# Editing an antibody against a plant transposase-like protein

The starting design is an antibody Fv set against a Tnp1/En/Spm-like transposase domain-containing protein from flowering plants. All structures and outcomes here are model predictions, untested by experiment.

Target: MLISINLYLTMSFIFYFRSIKNSKKKCNLLDISGSGKIVAEGHWSSSDPNQLVHFVPLGPNAMRVWVDMPSIPDALLWRPTSELECIKDAVGTTIAWPSKKVVVL

Starting design: VH: EVQLVESGGGLVRPGRSLRLSCTVSGFPLSKGSMSWVRQAPGKGLEWISFISTKSLGGTKEYAASVKGRFTISRDDSKNIAYLQMNSLKTEDTAVYYCTRLTDVPRRGYSSDENNVWGQGTTVTVSS VL: DIQMTQSPSSLSASVGDRVTITCRTSQDSSNNLAWYQQKPGKAPKLLIFDADILLTGVPSRFSGSGSGTVFTLTISSLQPEDFAAYYCQQRHGLRTTFGQGTRLEIK

Here is the predicted structure of the unmutated complex.
Amino acid sequence: MLISINLYLTMSFIFYFRSIKNSKKKCNLLDISGSGKIVAEGHWSSSDPNQLVHFVPLGPNAMRVWVDMPSIPDALLWRPTSELECIKDAVGTTIAWPSKKVVVL
Amino acid sequence: EVQLVESGGGLVRPGRSLRLSCTVSGFPLSKGSMSWVRQAPGKGLEWISFISTKSLGGTKEYAASVKGRFTISRDDSKNIAYLQMNSLKTEDTAVYYCTRLTDVPRRGYSSDENNVWGQGTTVTVSS
Amino acid sequence: DIQMTQSPSSLSASVGDRVTITCRTSQDSSNNLAWYQQKPGKAPKLLIFDADILLTGVPSRFSGSGSGTVFTLTISSLQPEDFAAYYCQQRHGLRTTFGQGTRLEIK
């Protein structure tokens, strides 16, 4: 409970501040199913295929994205981990997302 | 609260073996990768080993200084990670920490919540 | 393995001083560099990730910068609690290397 409350406060204040500093990296994540729906708002940090994301190389045609705000919290991740299965689990950390499903704003 | 507690340190003679344990509480070990880091008296930090989750293949890595002599392992059902140290040398004398060295911190979490460290266990290798 | 060299190895300073610690690496690994603080008898504490990202609860007087093979940690106005050892850390794949450390001591 305390961690969840702290996450909300930190996310709304600090992440918003960091998003302003990284405005040209802001992006929307599209649903991997092809529905065209936005599942999250975030900002991208790397497209280097050798960058690890949760100890897995990003690989080609992928981007490392900080998840800032969920839009569809139960949407499944492209690359789930033992700790992260859905968008809601990834808020406040980074994930790999297909480049074609990242819409840079 | 996530806690890591190292045990199994002690005084041993060169050439002998020890097994260190890292007992994890407040967090399922099965969900996290683990590292061992040591610090010789008055010296800096030295990463020595890593093990990934079973879902990522249980991949193991070692520093050159210990490769071939040390073996990292995990028992997720007991929530314990291990470091088997064989052919110990006097230069292996150190405090040994188990820790989560995350490659992706979570914002909103403090340093201690992202990178949990144990208190360390002391290994002394001498004649 | 990557070799990492911190400079200076030790430093004496007064409360209120600005200090800078440099970490040089043998290989370019982008910005996969972290900074740790360690006080005597305590486990290390992560301060900065990805060269310049401060974790929650880290005072804003700490900052990181650099790219390629040269990185810096700056403390803009030293406080009594900042006297500690500092380590840079870099990851290449699943392998990790720490710098040899910098001891920051009170004058």
């Amino acid at each position: 409970m305390l961690i969840s409350i702290n996450l909300y406060l930190t996310m709304s204040f600090i992440f918003y501040f960091r998003s302003i500093k990284n405005s040209k990296k802001k992006c929307n994540l599209l649903d991997i199913s092809g529905s065209g729906k936005i599942v999250a708002e975030g900002h991208w940090s790397s497209s280097d295929p050798n960058q690890l994301v949760h100890f897995v190389p990003l690989g080609p045609n992928a981007m490392r994205v900080w998840v800032d705000m969920p839009s569809i919290p139960d949407a499944l991740l492209w690359r789930p981990t033992s700790e992260l299965e859905c968008i809601k689990d990834a808020v406040g950390t980074t994930i790999a997302w297909p480049s074609k499903k990242v819409v840079v704003l | 609260e996530v806690q890591l507690v190292e045990s199994g340190g002690g005084l041993v003679r060169p050439g002998r073996s020890l097994r260190l344990s890292c007992t994890v509480s407040g967090f399922p070990l099965s969900k996290g990768s683990m590292s061992w880091v040591r610090q010789a008296p008055g010296k800096g930090l030295e990463w020595i080993s890593f093990i990934s989750t079973k879902s990522l293949g249980g991949t193991k890595e070692y520093a050159a200084s210990v490769k071939g002599r040390f073996t990292i392992s995990r028992d997720d059902s007991k929530n314990i990670a291990y470091l088997q140290m064989n052919s110990l040398k006097t230069e292996d004398t150190a405090v040994y920490y188990c820790t989560r060295l995350t490659d992706v911190p979570r914002r909103g979490y403090s340093s201690d919540e992202n990178n949990v460290w144990g208190q360390g266990t002391t290994v002394t290798v001498s004649s | 393995d990557i070799q990492m060299t911190q400079s200076p190895s030790s430093l004496s300073a007064s409360v209120g001083d600005r200090v800078t610690i440099t970490c040089r690496t043998s290989q370019d690994s982008s910005n996969n560099l972290a900074w740790y603080q360690q006080k005597p008898g305590k486990a290390p504490k992560l301060l900065i990730f990805d060269a310049d990202i401060l974790l929650t609860g880290v005072p804003s007087r700490f900052s990181g910068s650099g790219s390629g093979t040269v990185f810096t940690l700056t403390i803009s106005s030293l406080q009594p609690e900042d006297f500690a050892a500092y380590y840079c850390q870099q990851r290449h794949g699943l392998r990790t290397t720490f710098g040899q450390g910098t001891r920051l001591e009170i004058k």

Numbering is sequential along each chain. The heavy-chain CDR-H3 loop lies along target V53 to F55, W66 and D89 to T93, while its R100 forms a salt bridge with target E83. Heavy-chain S33 and F50 and light-chain L94 gather around target F55. Light-chain N32 hydrogen-bonds to target Q51, and light-chain D50 pairs with target R64.

Each step edits the best design so far, called the parent.

## Step 1: heavy-chain D to E at position 103, light-chain H to R at position 92

What do a longer acid in CDR-H3 and an arginine in CDR-L3 do?

Prediction: The variant ranks better and becomes the parent. Light-chain H92 had no steady contact, whereas R92 forms a salt bridge with target D48. The pose shifts, and heavy-chain E103 keeps the hydrogen bond to the target H54 backbone, loses the one to F55, and rests against L52 and F55. The new charge pair plausibly helps, though neither edit is isolated.

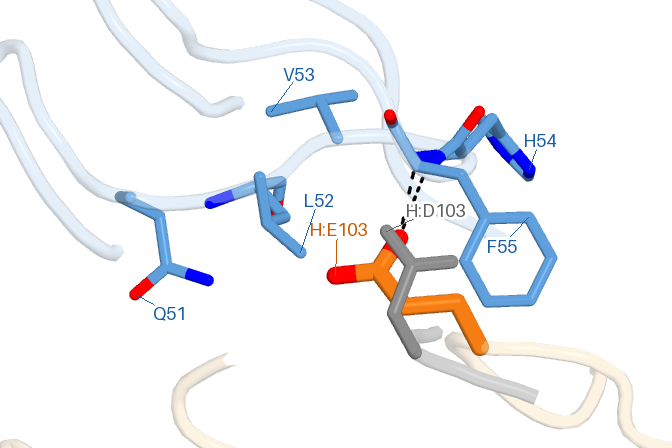
Heavy-chain D to E at position 103 near target L52, H54 and F55, with the old side chain gray, the new one orange and target residues blue. Here and below, any dashes link polar atoms that lie close in one sampled model; the discussion ignores those that don't recur across predictions.

## Step 2: heavy-chain G to F at position 108, light-chain I to P at position 53

How does an aromatic ring in CDR-H3 fare alongside proline in CDR-L2?

Prediction: This pair comes out behind. Heavy-chain F108 reaches target Y16 and G92, where glycine had no steady contact, but light-chain P53 gives up isoleucine's packing on target W66. The pose moves, and heavy-chain R106 loses its hydrogen bond to the target V91 backbone. These losses may outweigh the added packing.

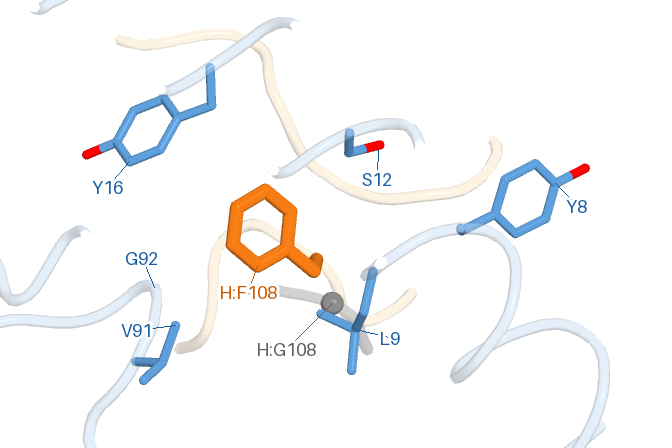
Heavy-chain G to F at position 108, with target Y16, V91 and G92.

## Step 3: heavy-chain E to D at position 103 and R to P at position 106

What happens when CDR-H3 takes a shorter acid and a proline?

Prediction: Binding is predicted to weaken. Heavy-chain D103 still bonds to the target H54 backbone, but P106 loses arginine's hydrogen bonds to the backbone of target D89 and V91 and its packing on G92 and T93. In the shifted pose, heavy-chain R107 also leaves target W66 and G92, although heavy-chain K31 gains contact with E83. Proline, which cannot donate hydrogen bonds, is the likelier cause.

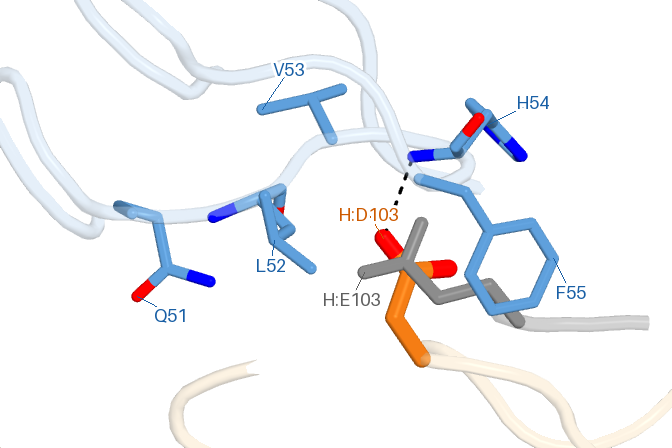
Heavy-chain E to D at position 103, with target V53, H54 and F55.

## Step 4: heavy-chain E to M at position 103, light-chain R to H at position 92

What follows from methionine in CDR-H3 and histidine in CDR-L3?

Prediction: The design ranks far worse, and the model cannot place it reliably. The parent's heavy-chain E103 bonds to the target H54 backbone, and its light-chain R92 pairs with target D48. The starting design had a pose with H92, so losing the acid may matter, alone or in combination.

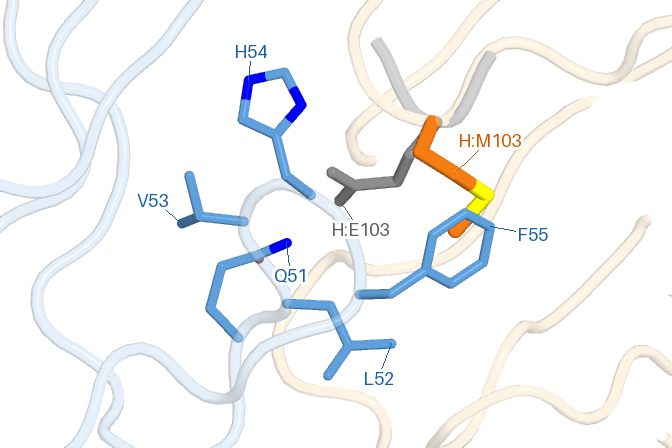
Heavy-chain E to M at position 103, with target L52, H54 and F55.

## Step 5: heavy-chain F to Y at position 50 and L to D at position 101

How are a hydroxyl in CDR-H2 and an acid in CDR-H3 received?

Prediction: The edits are expected to reduce affinity. Heavy-chain Y50 lies against target F55 as phenylalanine did, and D101 only grazes it, as leucine did. The contacts do not explain the drop, though polar groups may be costly beside this hydrophobic ring.

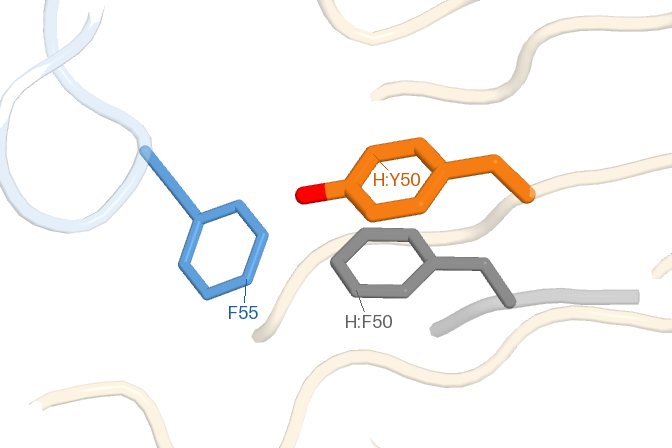
Heavy-chain F to Y at position 50, with target F55.

## Step 6: light-chain F to L at position 49, D to R at position 50 and I to Q at position 53

What comes of reworking CDR-L2 and the adjoining framework residue?

Prediction: By the model, this variant is far less likely to bind, and its placement is uncertain. In the parent, light-chain F49 and I53 cover target W66, while D50 pairs with target R64. Reversing that charge probably brings repulsion, and the other edits may weaken the hydrophobic contact.

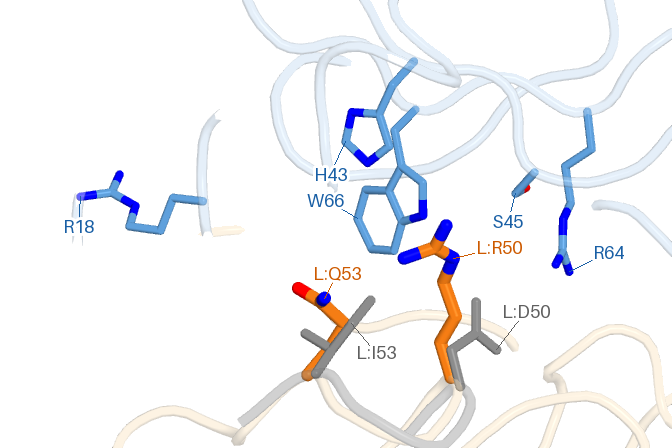
Light-chain D to R at position 50 and I to Q at position 53, with target R64 and W66.

## Step 7: heavy-chain L to F at position 101 and R to H at position 107, light-chain N to K at position 32

How do two rings in CDR-H3 combine with lysine in CDR-L1?

Prediction: The combination falls far behind, leaving no dependable pose. The parent's heavy-chain L101 brushes target F55, while R107 contacts target W66 and G92 and pairs with D68. Light-chain N32 hydrogen-bonds to target Q51. Crowding or lost polar contacts could be responsible, but the edits cannot be separated.

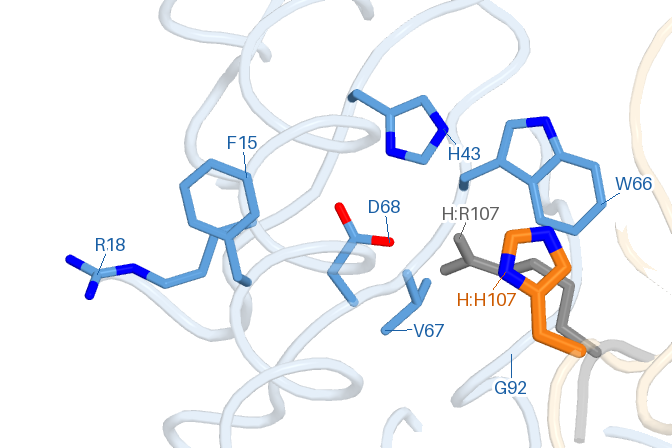
Heavy-chain R to H at position 107, with target W66, D68 and G92.

## Step 8: light-chain G to S at position 93 and L to K at position 94

What is the effect of a more polar CDR-L3?

Prediction: It ranks worse. Light-chain S93, like glycine, hardly meets target L52. Light-chain K94 retains leucine's contact with target F55 but loses L52, suggesting that a charged side chain suits this nonpolar patch poorly.

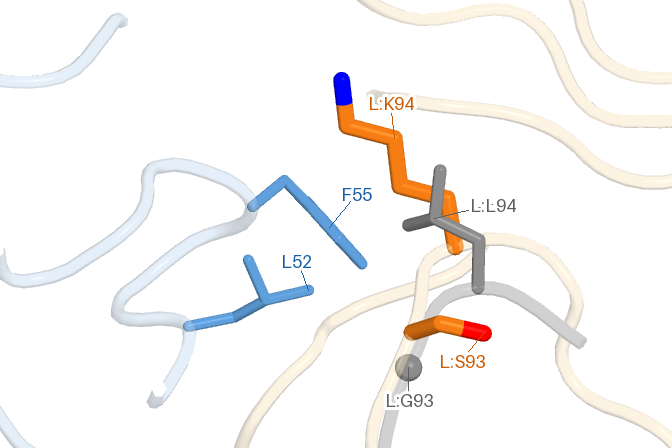
Light-chain G to S at position 93 and L to K at position 94, with target L52 and F55.

## Step 9: heavy-chain L to Y at position 56, light-chain D to E at position 52 and I to E at position 53

Where do tyrosine in CDR-H2 and two glutamates in CDR-L2 leave the design?

Prediction: Weaker binding is expected. Heavy-chain Y56 trades target F55 for V56. Light-chain position 52 loses its salt bridge with target K21, and position 53 its packing on W66. Heavy-chain V104 gains contact with target T94, apparently too little to compensate.

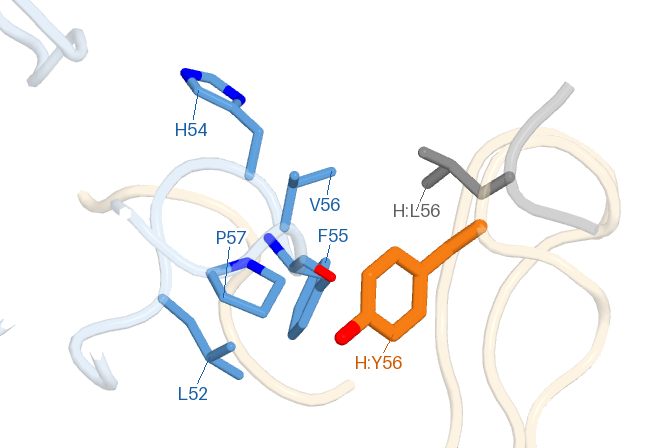
Heavy-chain L to Y at position 56, with target F55 and V56.

## Step 10: heavy-chain V to T at position 104 and R to I at position 107

What happens when CDR-H3 gains a hydroxyl and loses a charge?

Prediction: The variant is predicted to bind more tightly and becomes the parent. Heavy-chain T104, similar in shape to valine, stays against target W66 and adds hydrogen bonds to R64 and T94. Heavy-chain I107 gives up the salt bridge with target D68 but keeps the packing on W66 and G92 and the backbone bond to G92. That salt bridge seems dispensable, although the credit cannot be divided.

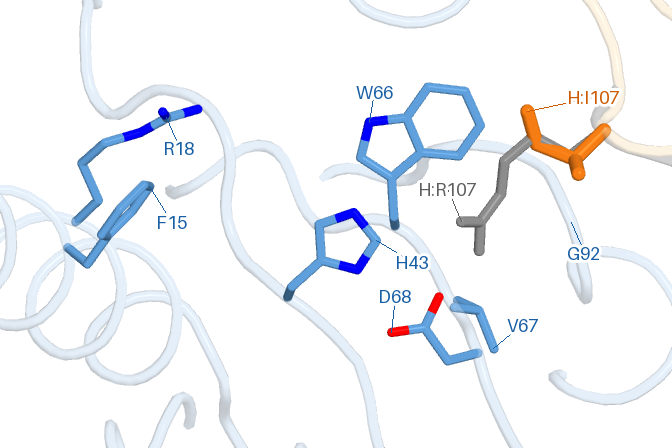
Heavy-chain R to I at position 107, with target W66, D68 and G92.

## Step 11: light-chain N to G at position 32 and L to Y at position 94

How does glycine in CDR-L1 fare with tyrosine in CDR-L3?

Prediction: This design ranks far worse. Light-chain Y94 keeps contact with target L52 and F55 and adds a hydrogen bond to the F55 backbone, but G32 loses the bond to target Q51. Heavy-chain T104 also loses its bond to target R64, and heavy-chain R106 its packing on G92. Light-chain N32 may help hold the wider interface in position.

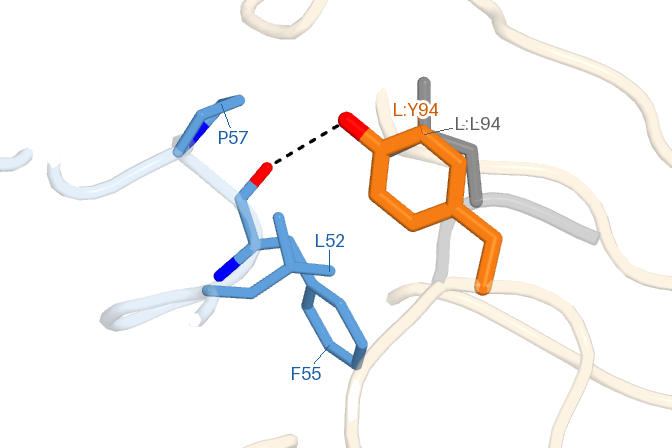
Light-chain L to Y at position 94, with target L52 and F55.

## Step 12: heavy-chain T to H at position 53 and E to D at position 103, light-chain G to N at position 93

What results from histidine in CDR-H2, a shorter acid in CDR-H3 and asparagine in CDR-L3?

Prediction: The trio comes out ahead and is carried forward. Heavy-chain H53 reaches target S82, where threonine had no steady contact. Heavy-chain D103 drops target L52 but keeps V53 to F55 and the H54 backbone bond, while light-chain N93, like glycine, only skims L52. The added packing may explain the gain. Aspartate's place in this design also supports suspecting proline in step 3.

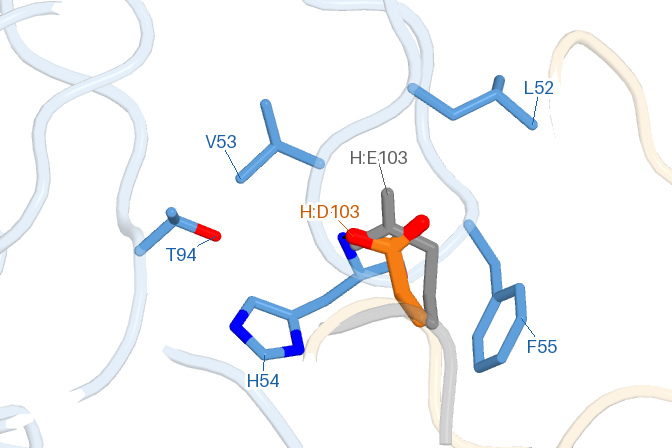
Heavy-chain E to D at position 103 near target V53, H54 and F55, with the old binder laid onto the new pose.

## Step 13: heavy-chain S to A at position 33 and G to H at position 108

What do alanine in CDR-H1 and histidine in CDR-H3 change?

Prediction: The ranking is about level, so the parent stays. Heavy-chain A33 meets target F55 as serine did. Heavy-chain H108 exchanges glycine's backbone hydrogen bond to target Y8 for faint contact with M11 and V91, and R106 loses its V91 bond and G92 packing. The contacts do not explain why these losses cost so little.

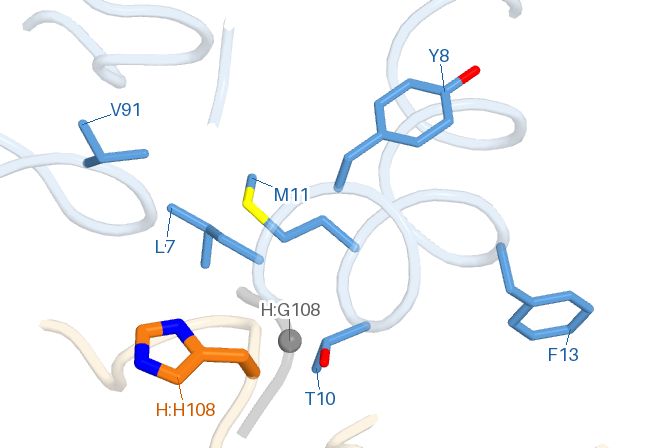
Heavy-chain G to H at position 108, with target Y8, M11 and V91.

## Step 14: heavy-chain R to L at position 100 and T to D at position 104

What if CDR-H3 loses an arginine and gains an aspartate?

Prediction: The model finds binding far less likely and gives no trustworthy pose. Heavy-chain L100 cannot make arginine's salt bridge with target E83. Heavy-chain D104 puts a charge where threonine packed against target W66 and bonded to R64 and T94. Either edit could be costly.

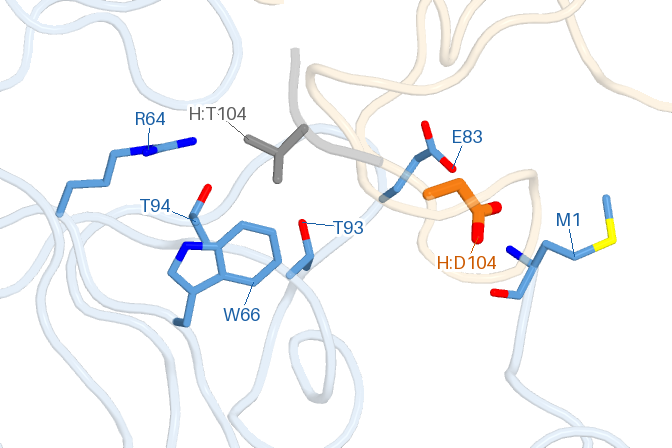
Heavy-chain T to D at position 104 near target R64, W66 and T94, with the variant laid onto the earlier design's pose.

## Step 15: heavy-chain L to F at position 29 and S to A at position 33

How do phenylalanine and alanine fare together in CDR-H1?

Prediction: Expected affinity is essentially unchanged, and the parent is kept. Heavy-chain position 29 has no steady target contact either way. Heavy-chain A33 still touches target F55, though L56 slips off it. Together with step 13, this suggests the serine hydroxyl matters little.

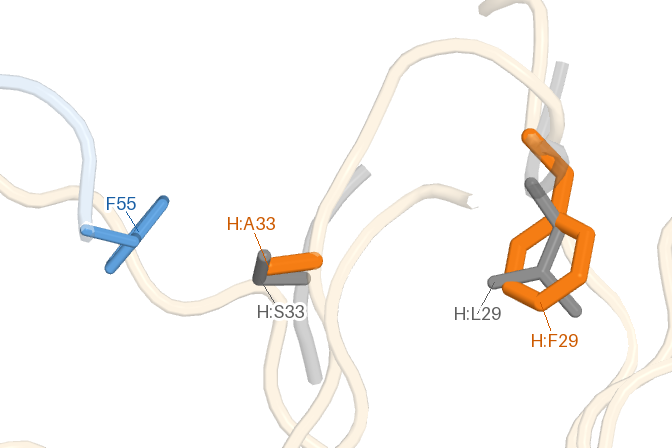
Heavy-chain L to F at position 29 and S to A at position 33, with target F55.

## The resulting design

The best design comes from step 12 and ranks far better than the start, with a confidently predicted interface. It carries heavy-chain H53, T104 and I107 and light-chain R92 and N93.

Final design: VH: EVQLVESGGGLVRPGRSLRLSCTVSGFPLSKGSMSWVRQAPGKGLEWISFISHKSLGGTKEYAASVKGRFTISRDDSKNIAYLQMNSLKTEDTAVYYCTRLTDTPRIGYSSDENNVWGQGTTVTVSS VL: DIQMTQSPSSLSASVGDRVTITCRTSQDSSNNLAWYQQKPGKAPKLLIFDADILLTGVPSRFSGSGSGTVFTLTISSLQPEDFAAYYCQQRRNLRTTFGQGTRLEIK

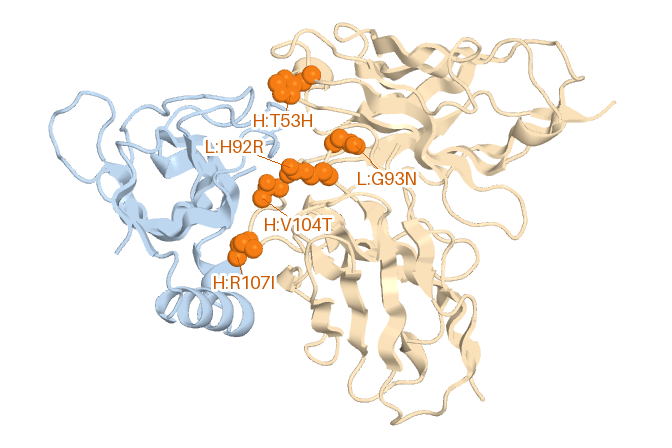
The whole final complex, with the target pale blue, the binder pale orange and side chains that differ from the start as orange spheres.

## What this target wants

The predictions favor nonpolar cover for target F55, from heavy-chain F50, L56 and L101 and light-chain L94, with a small residue at heavy-chain 33. Target W66 suits light-chain I53 and heavy-chain I107, with heavy-chain T104 combining packing and hydrogen bonding.

They also favor complementary charges: heavy-chain R100 for target E83, light-chain D50 for R64, and light-chain R92 for D48. The preferred hydrogen-bonding partners are an acid at heavy-chain 103 for the target H54 backbone, heavy-chain R106 for the D89 and V91 backbone, and light-chain N32 for Q51. Heavy-chain H53 adds packing at target S82.

Since the edits came in groups, individual effects remain inferences. With that caution, the predictions argue against breaking these charge pairs, replacing light-chain N32, putting proline at heavy-chain 106, or swapping the hydrophobic residues around target F55 and W66 for charged ones.